Designing a minibinder against a Pseudomonas DUF7673 protein

A tryptophan, third from the end of the target's chain, marked the site we will be looking at. Its broad aromatic ring lay among helices that offered both hydrophobic and charged side chains. The target was a DUF7673 family protein from an unclassified Pseudomonas, possibly a single domain of it, and the binder had 82 residues and three helices.

The target sequence: MIPYEAKPTPVHKTIVGEKIIAAIRILIRAATTGESDAEPVAAFLLAWHDPIVYGGFSIQDLWGMEESARNAAAILFAWISDNRATPQDLELELVFEAIGARWAN

The starting binder: QLLISDDLKDLRKDAIKFIIDAFAEFGYNLSEDSGKDVIKIVKDVAKAMREASEDKKLSRKEARELYREFFLPKLKKWKEKQ

Here is the predicted structure of the unmutated complex.
């Protein structure tokens, strides 16, 4: 394993596309509405935000999501992989902390 | 290096409303102004969680149980001051 991060990513300003914003909105709503798939959706979002605090996400949790949330999660996952961005980078860190509190209780 | 667009600001606004509604289901009537107090509590709990875990990843069940142990007393005290 490389002992530290490779070269820094060049500075680019990336516009978060409408499709990604819609996916995030779908997932946040699902995680906060108390619907049957709120648990696995919150786990997905919290693993992106802070997996140490919230215990991460199992890939099989996708099977507990309704179709719209599952499709949104797939879209967001691919985007996260390509862009290496966090909820803090989107100025959503406080929102995600509140999702954590909702999820735990 | 992400640009903060109007669409992203709208997302944050919607997300705050979703959170306020979610906490109302717990019996905690938040306003947008008072929601910041609860967010501060949540941040303090997250710090306590990381300290307690010593940066070791907990299982999701363990994390939830420990989170509740830190969070519920703080939320109760906040509610008593309302």
């Amino acid at each position: 394993m490389i002992p530290y991060e490779a070269k820094p990513t060049p500075v680019h300003k990336t516009i978060v596309g409408e499709k990604i914003i819609a996916a995030i909105r779908i997932l946040i709503r699902a995680a906060t509405t108390g619907e049957s798939d709120a648990e696995p959706v919150a786990a997905f979002l919290l693993a992106w935000h802070d997996p140490i605090v919230y215990g991460g996400f199992s890939i099989q949790d996708l099977w507990g999501m309704e179709e719209s949330a599952r499709n949104a999660a797939a879209i967001l996952f691919a985007w996260i992989s390509d862009n290496r961005a966090t909820p803090q980078d989107l100025e959503l860190e406080l929102v995600f902390e509140a999702i954590g509190a909702r999820w735990a209780n | 290096q992400l640009l903060i667009s109007d669409d992203l600001k709208d997302l944050r606004k919607d997300a705050i409303k979703f959170i306020i509604d979610a906490f109302a289901e717990f019996g905690y009537n938040l306003s947008e102004d008072s929601g910041k107090d609860v967010i501060k509590i949540v941040k303090d709990v997250a710090k306590a969680m990381r300290e307690a875990s010593e940066d070791k990843k907990l299982s999701r069940k363990e994390a939830r149980e420990l989170y509740r142990e830190f969070f519920l007393p703080k939320l109760k005290k906040w509610k008593e001051k309302q």

Every structure and outcome here came from a model's prediction, and none from an experiment.

At the start, the binder's first helix ran from target Ile21 across Ile28 and Val95 to Arg102. Its second helix passed target Glu97 and Val53, and its third lay against Tyr54 and that tryptophan, Trp103. A script made pairs of replacements in the binder, and each variant was compared with the baseline, the best design up to that point.

Variant 1. With Ile16→Thr and Val42→His, predicted affinity decreased sharply. Binder position 16 only grazed target Val95 before and after. Val42 had rested against target Glu97, and the histidine added hydrogen bonds to that residue and to Tyr54. Burying a polar ring may have cost more than those bonds repaid, though the threonine could also have contributed. The starting design remained the baseline.

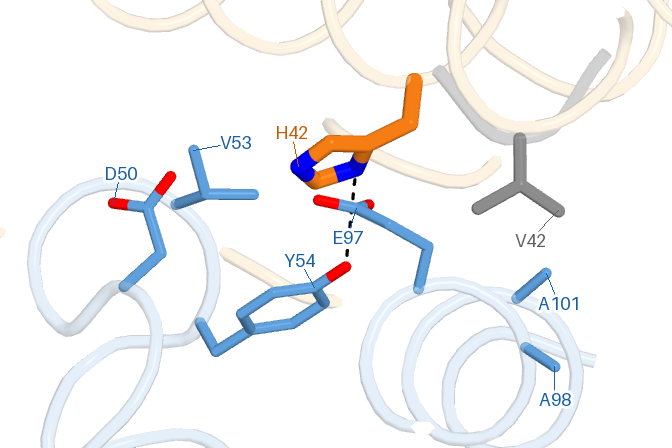
Val42→His near target Tyr54, Glu97 and Ala101, with the old side chain gray, the new one orange and target residues blue. Each close-up shows one of several predicted models, with close polar atoms joined by dashes; the text counts only contacts that most of the models share.

Variant 2. Glu25→Tyr with Ala46→Arg was predicted to bind better. Tyr25 traded a salt bridge with target Arg102 for packing against it. Ala46 had scarcely reached the target, whereas the arginine lay along Val53 and Tyr54 and formed salt bridges with Asp50 and Glu97. A long, positively charged side chain plausibly suited this gap between acids, although the credit belonged to the pair. Both replacements entered the baseline.

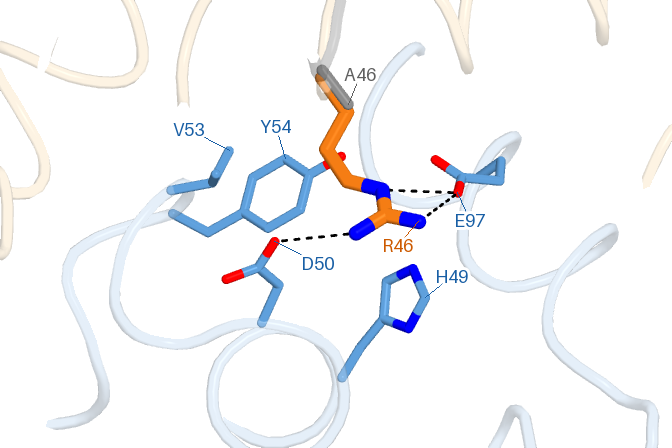
Ala46→Arg beside target Asp50, Val53, Tyr54 and Glu97.

Variant 3. Ala63→Lys and Arg68→Lys together scored below the baseline. Lys63 kept the contact with target Tyr54 and added a hydrogen bond to the backbone of Ile52. Lys68 still touched target Ala104 but lost the arginine's hydrogen bond to its backbone. Perhaps the broader guanidinium group served the end of that target helix better. Neither was kept.

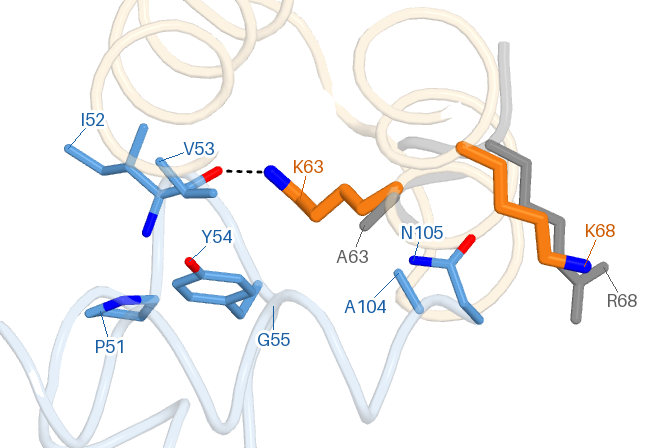
Ala63→Lys and Arg68→Lys, with target Ile52, Tyr54, Gly55 and Ala104.

Variant 4. Leu8→Lys plus Tyr25→Leu was predicted to bind far worse. Leu8 had nestled against target Ile21 and Leu90, while the lysine merely brushed Leu90 and Glu91. Leu25 lost steady contact with target Arg102. The first helix thus gave up packing at both ends, which probably explained why this variant fell away.

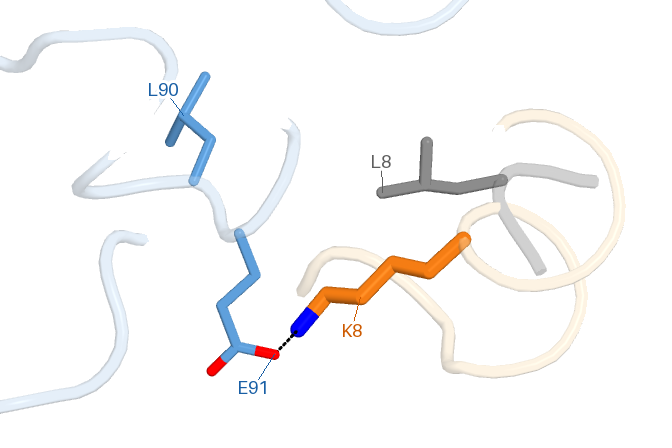
Leu8→Lys near target Leu90 and Glu91, with the old binder laid onto the new pose.

Variant 5. For Leu11→Lys and Phe18→Lys, predicted affinity fell steeply, and the model could not place the binder reliably. Leu11 had sat among target Ile21, Ile24, Arg25 and Leu92, and Phe18 against Ile28, Arg29 and Val95. Putting positive charges into hydrophobic patches bordered by arginines was the likely trouble. The baseline stood.

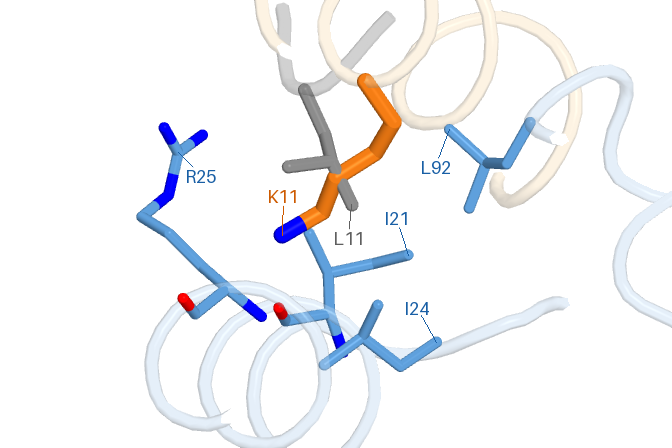
Leu11→Lys among target Ile21, Ile24, Arg25 and Leu92, with the variant laid onto the earlier design's pose.

Variant 6. Asp55→Leu with Arg64→Ile was expected to reduce affinity. The binder's loop position 55 lost a faint touch on target Ile52. Ile64 still lay against target Trp103 and Ala104, without the arginine's salt bridge to Glu39 or its hydrogen bond to the Trp103 backbone. Whether those losses or the loop change mattered could not be separated, and both replacements were dropped.

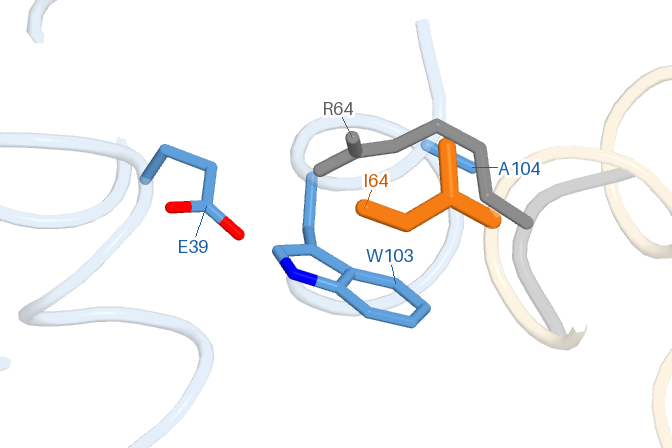
Arg64→Ile beside target Glu39, Trp103 and Ala104.

Variant 7. Leu8→Val and Arg60→Ala gave a design predicted to bind worse. The shorter valine held on to target Ile21 but no longer reached Leu90. Arg60 had formed salt bridges with target Glu39 and Asp61, and alanine left those acids without their partner. Either loss could have accounted for the decline, and the baseline stayed.

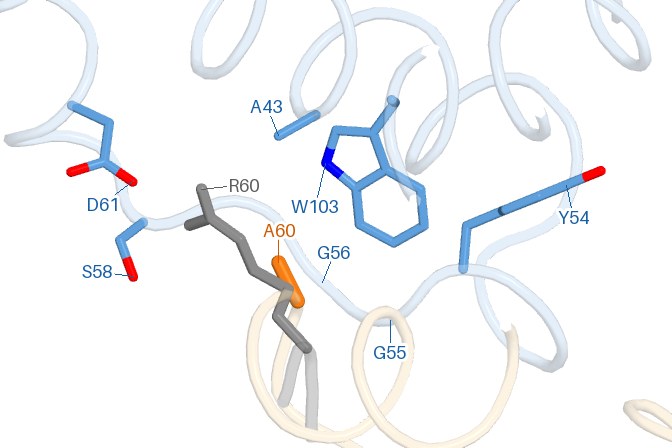
Arg60→Ala near target Ala43, Tyr54, Asp61 and Trp103.

Variant 8. After Lys43→Val and Arg64→Met, predicted affinity was essentially unchanged. Val43 made only glancing contact with target Glu97, where the lysine had packed. Met64 gave up the arginine's salt bridge and hydrogen bond but lay against target Glu39 and Trp103. This suggested that a long, flexible side chain could serve here without a charge. With no gain, the pair was not adopted.

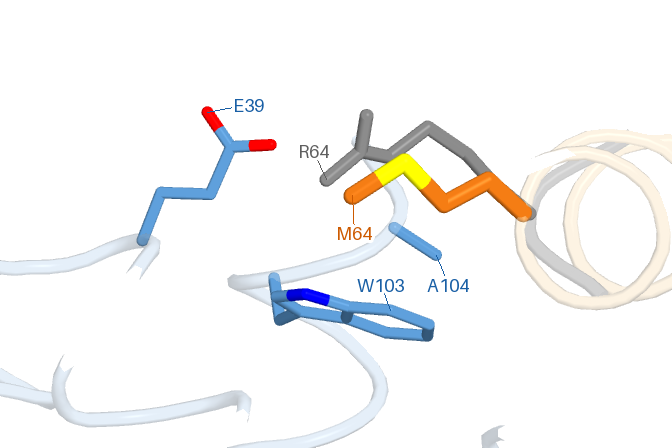
Arg64→Met beside target Glu39, Trp103 and Ala104.

Variant 9. The design carrying Asp10→Leu and Arg12→Lys scored below the baseline. Asp10 had only skimmed target Arg25, and Lys12 preserved the salt bridge with target Glu91, so the local contacts explained little. Elsewhere, binder Leu8 and Leu11 both lost touch with target Ile21, hinting at a shift of the helix. The variant was set aside.

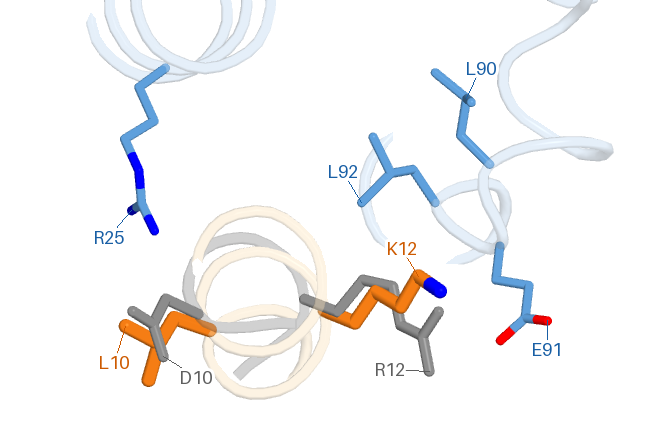
Arg12→Lys and Asp10→Leu, with target Arg25, Leu90, Glu91 and Leu92.

Variant 10. Phe26→Asn together with Val42→Asn was expected to reduce affinity greatly. Phe26 had covered target Ala101, Arg102 and Asn105, and the asparagine only just reached the last of these. Asn42 made hydrogen bonds to target Tyr54, Glu97 and the Ala101 backbone. As with histidine, new polar bonds at position 42 accompanied a large drop, though losing the aromatic ring might have been enough. Neither went forward.

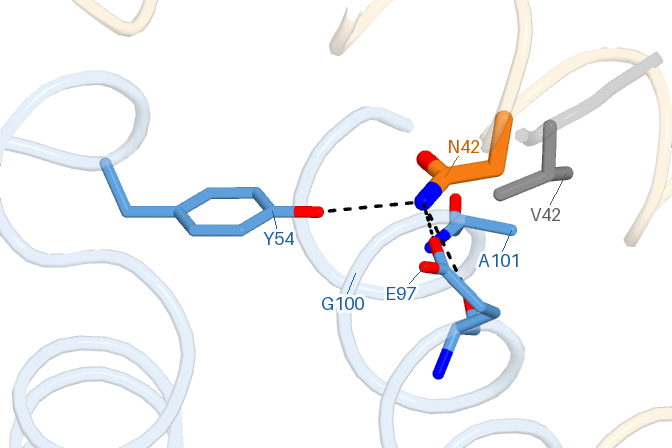
Val42→Asn among target Tyr54, Glu97, Gly100 and Ala101.

Variant 11. Predicted affinity decreased with Arg50→Lys and Leu58→Lys. Binder Lys50 kept the salt bridge to target Asp50 but stopped touching Ile52. Lys58 lost the leucine's packing on target Val53 and its backbone hydrogen bond with Ile52. Keeping the charge pair apparently did not make up for looser cover over these hydrophobic residues, and the baseline held.

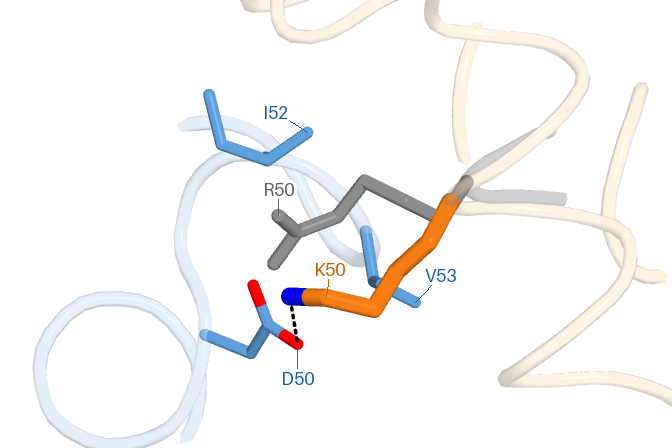
Arg50→Lys beside target Asp50, Ile52 and Val53.

Variant 12. Asp7→Tyr and Ala63→Ile scored far below the baseline. Locally, both looked attractive: Tyr7 removed a negative charge near target Glu18, and Ile63 added Trp103 to its contact with target Tyr54. However, binder Leu11 came off target Ile21 and Ile24, and binder Asp14 lost its salt bridge to Arg25. The added bulk may have displaced the first helix. Both were discarded.

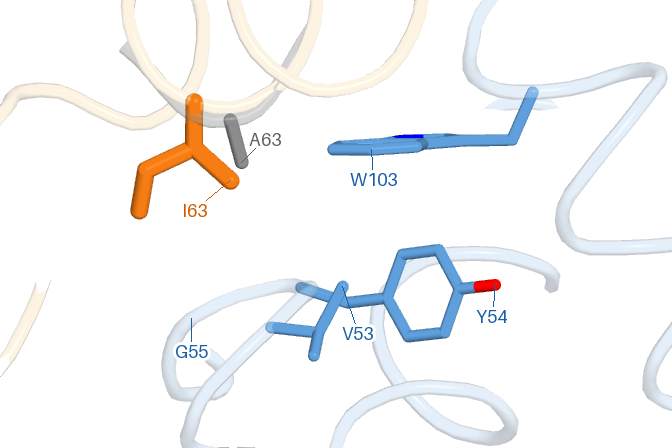
Ala63→Ile near target Val53, Tyr54, Gly55 and Trp103.

Variant 13. Combining Asp21→Tyr with Arg60→Glu produced a large decrease in predicted affinity. Tyr21 lost the aspartate's contact with target Thr33. Glu60 abolished the salt bridges to target Glu39 and Asp61 and put a negative charge beside the latter. Repulsion probably contributed, and the baseline was retained.

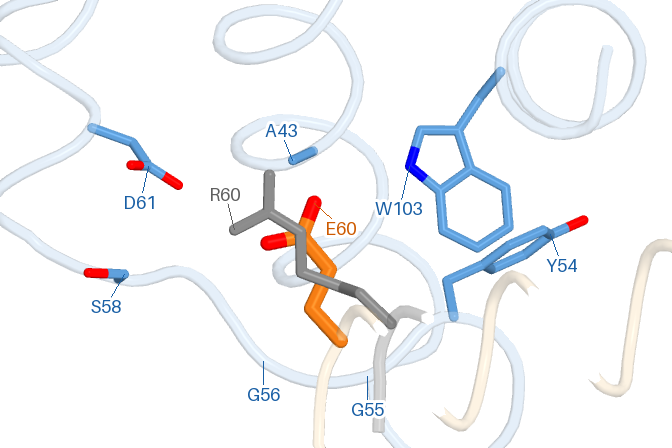
Arg60→Glu near target Tyr54, Ser58, Asp61 and Trp103.

Variant 14. With Asp14→His and Tyr25→Phe, the binder was predicted to bind much worse. Phe25 still leaned on target Arg102, as the tyrosine had. His14 made no lasting contact, so the salt bridge to target Arg25 vanished. That lost charge pair was the more visible suspect, although the missing tyrosine hydroxyl could not be excluded. Neither replacement survived.

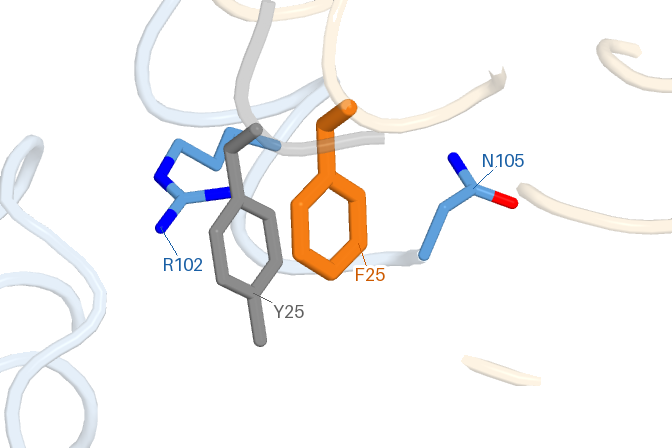
Tyr25→Phe beside target Arg102 and Asn105.

Variant 15. Phe26→Tyr paired with Arg60→Glu scored below the baseline. Tyr26 kept an aromatic ring on target Arg102 and Asn105 and hydrogen bonded to their backbones. Glu60 touched target Trp103 but again sat close to the like charge of Asp61. Whatever the tyrosine offered, it seemingly did not offset the charge reversal, and the pair was left behind.

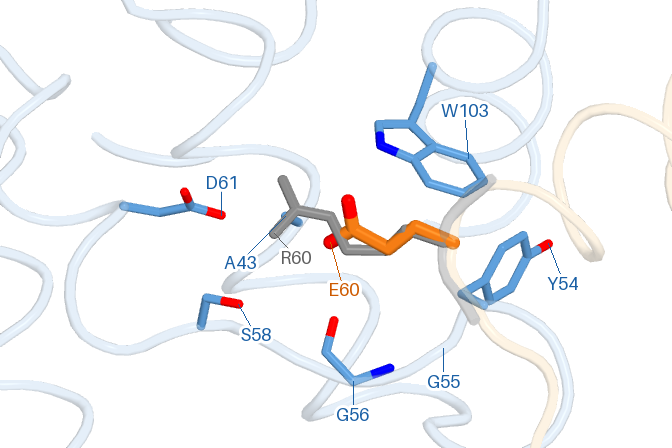
Arg60→Glu with target Ala43, Gly56, Asp61 and Trp103.

Variant 16. Asp14→Ser and Ala22→Val were expected to reduce affinity. Serine, like histidine, lost the salt bridge to target Arg25. Ala22 had fitted against target Thr32, Ala98 and Arg102, yet the larger valine touched only Arg102. Its branched side chain may have held the helices apart at a close approach. The baseline did not change.

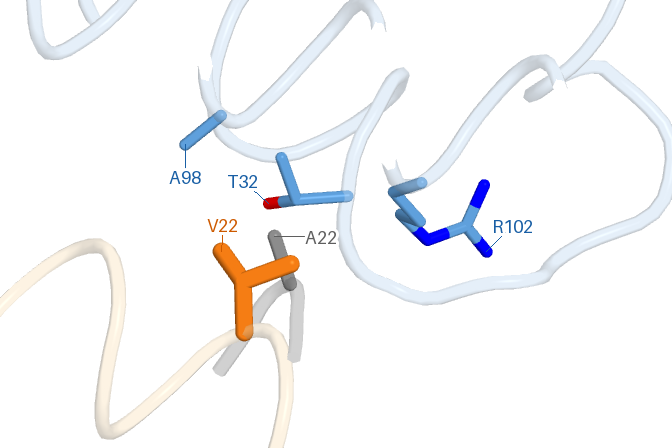
Ala22→Val among target Thr32, Ala98 and Arg102.

Variant 17. Leu2→Arg with Arg46→Tyr scored about level with the baseline. Arg2 lost the leucine's contacts with target Thr14, Ala85 and Leu90. Tyr46 covered target Asp50, Val53, Tyr54 and Glu97 just as the arginine had, with a hydrogen bond to Asp50 in place of the salt bridges. Filling this space may therefore have mattered more than charge. The pair was not taken up.

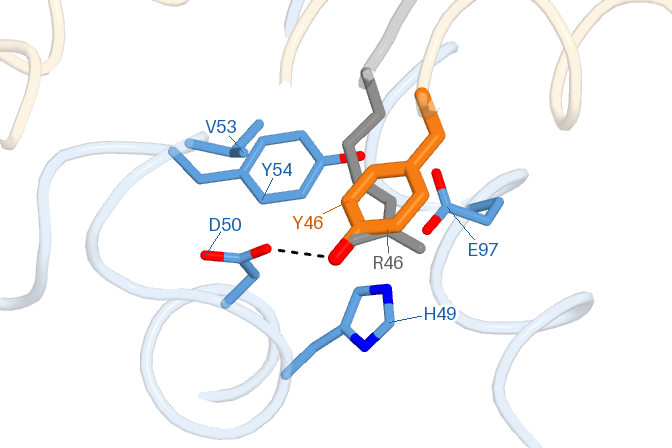
Arg46→Tyr beside target Asp50, Val53, Tyr54 and Glu97.

Variant 18. With Met49→Val and Leu75→Met, predicted affinity increased. Val49 touched target Val53 as the methionine had, and position 75 had no steady contact either way, so the direct contacts did not explain the gain. Along the binder's third helix, Arg60 now reached target Ala43, Arg68 hydrogen bonded to Asn105, and Phe71 met Ala101. Repacking within the binder may have reseated that helix. This variant became the baseline.

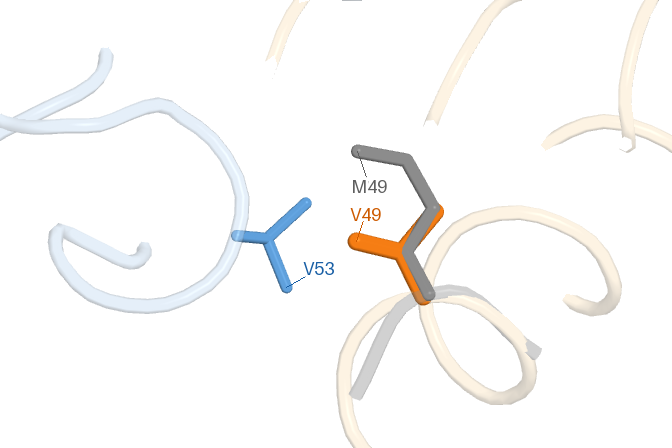
Met49→Val beside target Val53.

Variant 19. Val42→Leu and Ala63→Lys left predicted affinity about the same. Leu42 rested on target Glu97 like the valine, consistent with a preference for nonpolar side chains there. Lys63 exchanged contact with target Tyr54 for packing on Val53 and hydrogen bonds to the backbones of Pro51 and Ile52. Those bonds brought no evident advantage, and neither replacement was kept.

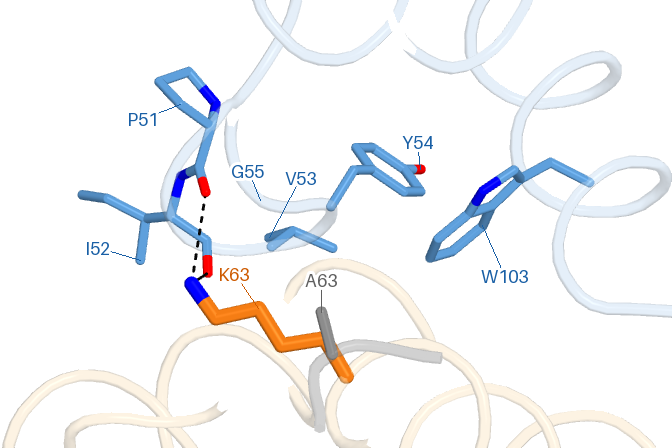
Ala63→Lys near target Pro51, Ile52, Val53 and Tyr54.

The best design overall was variant 18, carrying Glu25→Tyr, Ala46→Arg, Met49→Val and Leu75→Met. It was predicted to bind far better than the starting design, with a confidently modelled interface.

The final binder: QLLISDDLKDLRKDAIKFIIDAFAYFGYNLSEDSGKDVIKIVKDVRKAVREASEDKKLSRKEARELYREFFLPKMKKWKEKQ

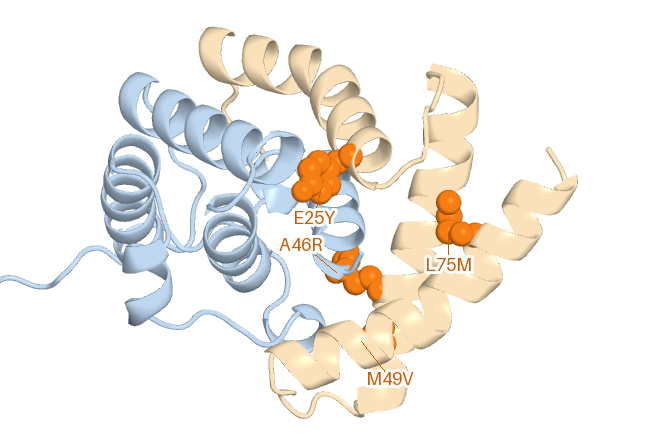
The whole final complex, with the target pale blue, the binder pale orange and side chains that differ from the start as orange spheres.

So what did this target want? Because replacements came in pairs, these preferences were inferences. On the binder's first helix, the predictions favored hydrophobic side chains at positions 8, 11 and 18, facing the target surface around Ile21, Ile24 and Ile28. They also favored an aspartate at 14 for target Arg25, a small alanine at 22, and tyrosine at 25 and phenylalanine at 26 against target Arg102.

On the second helix, they favored a nonpolar residue at 42 and a large one, arginine or tyrosine, at 46 between target Asp50 and Glu97, with valine at 49 accompanied by methionine at 75. On the third, they favored arginine at 60 for target Glu39 and Asp61, a long arginine or methionine at 64 against Trp103, and arginine at 68 by Ala104.

The predictions argued against lysine on the first helix's hydrophobic face, an acid at binder position 60, polar side chains at 42, and branched bulk at 22 or 63. Extra hydrogen bonds were a poor guide, and the favored designs kept the first helix closely packed while preserving the salt bridges to target Arg25, Glu39 and Asp61.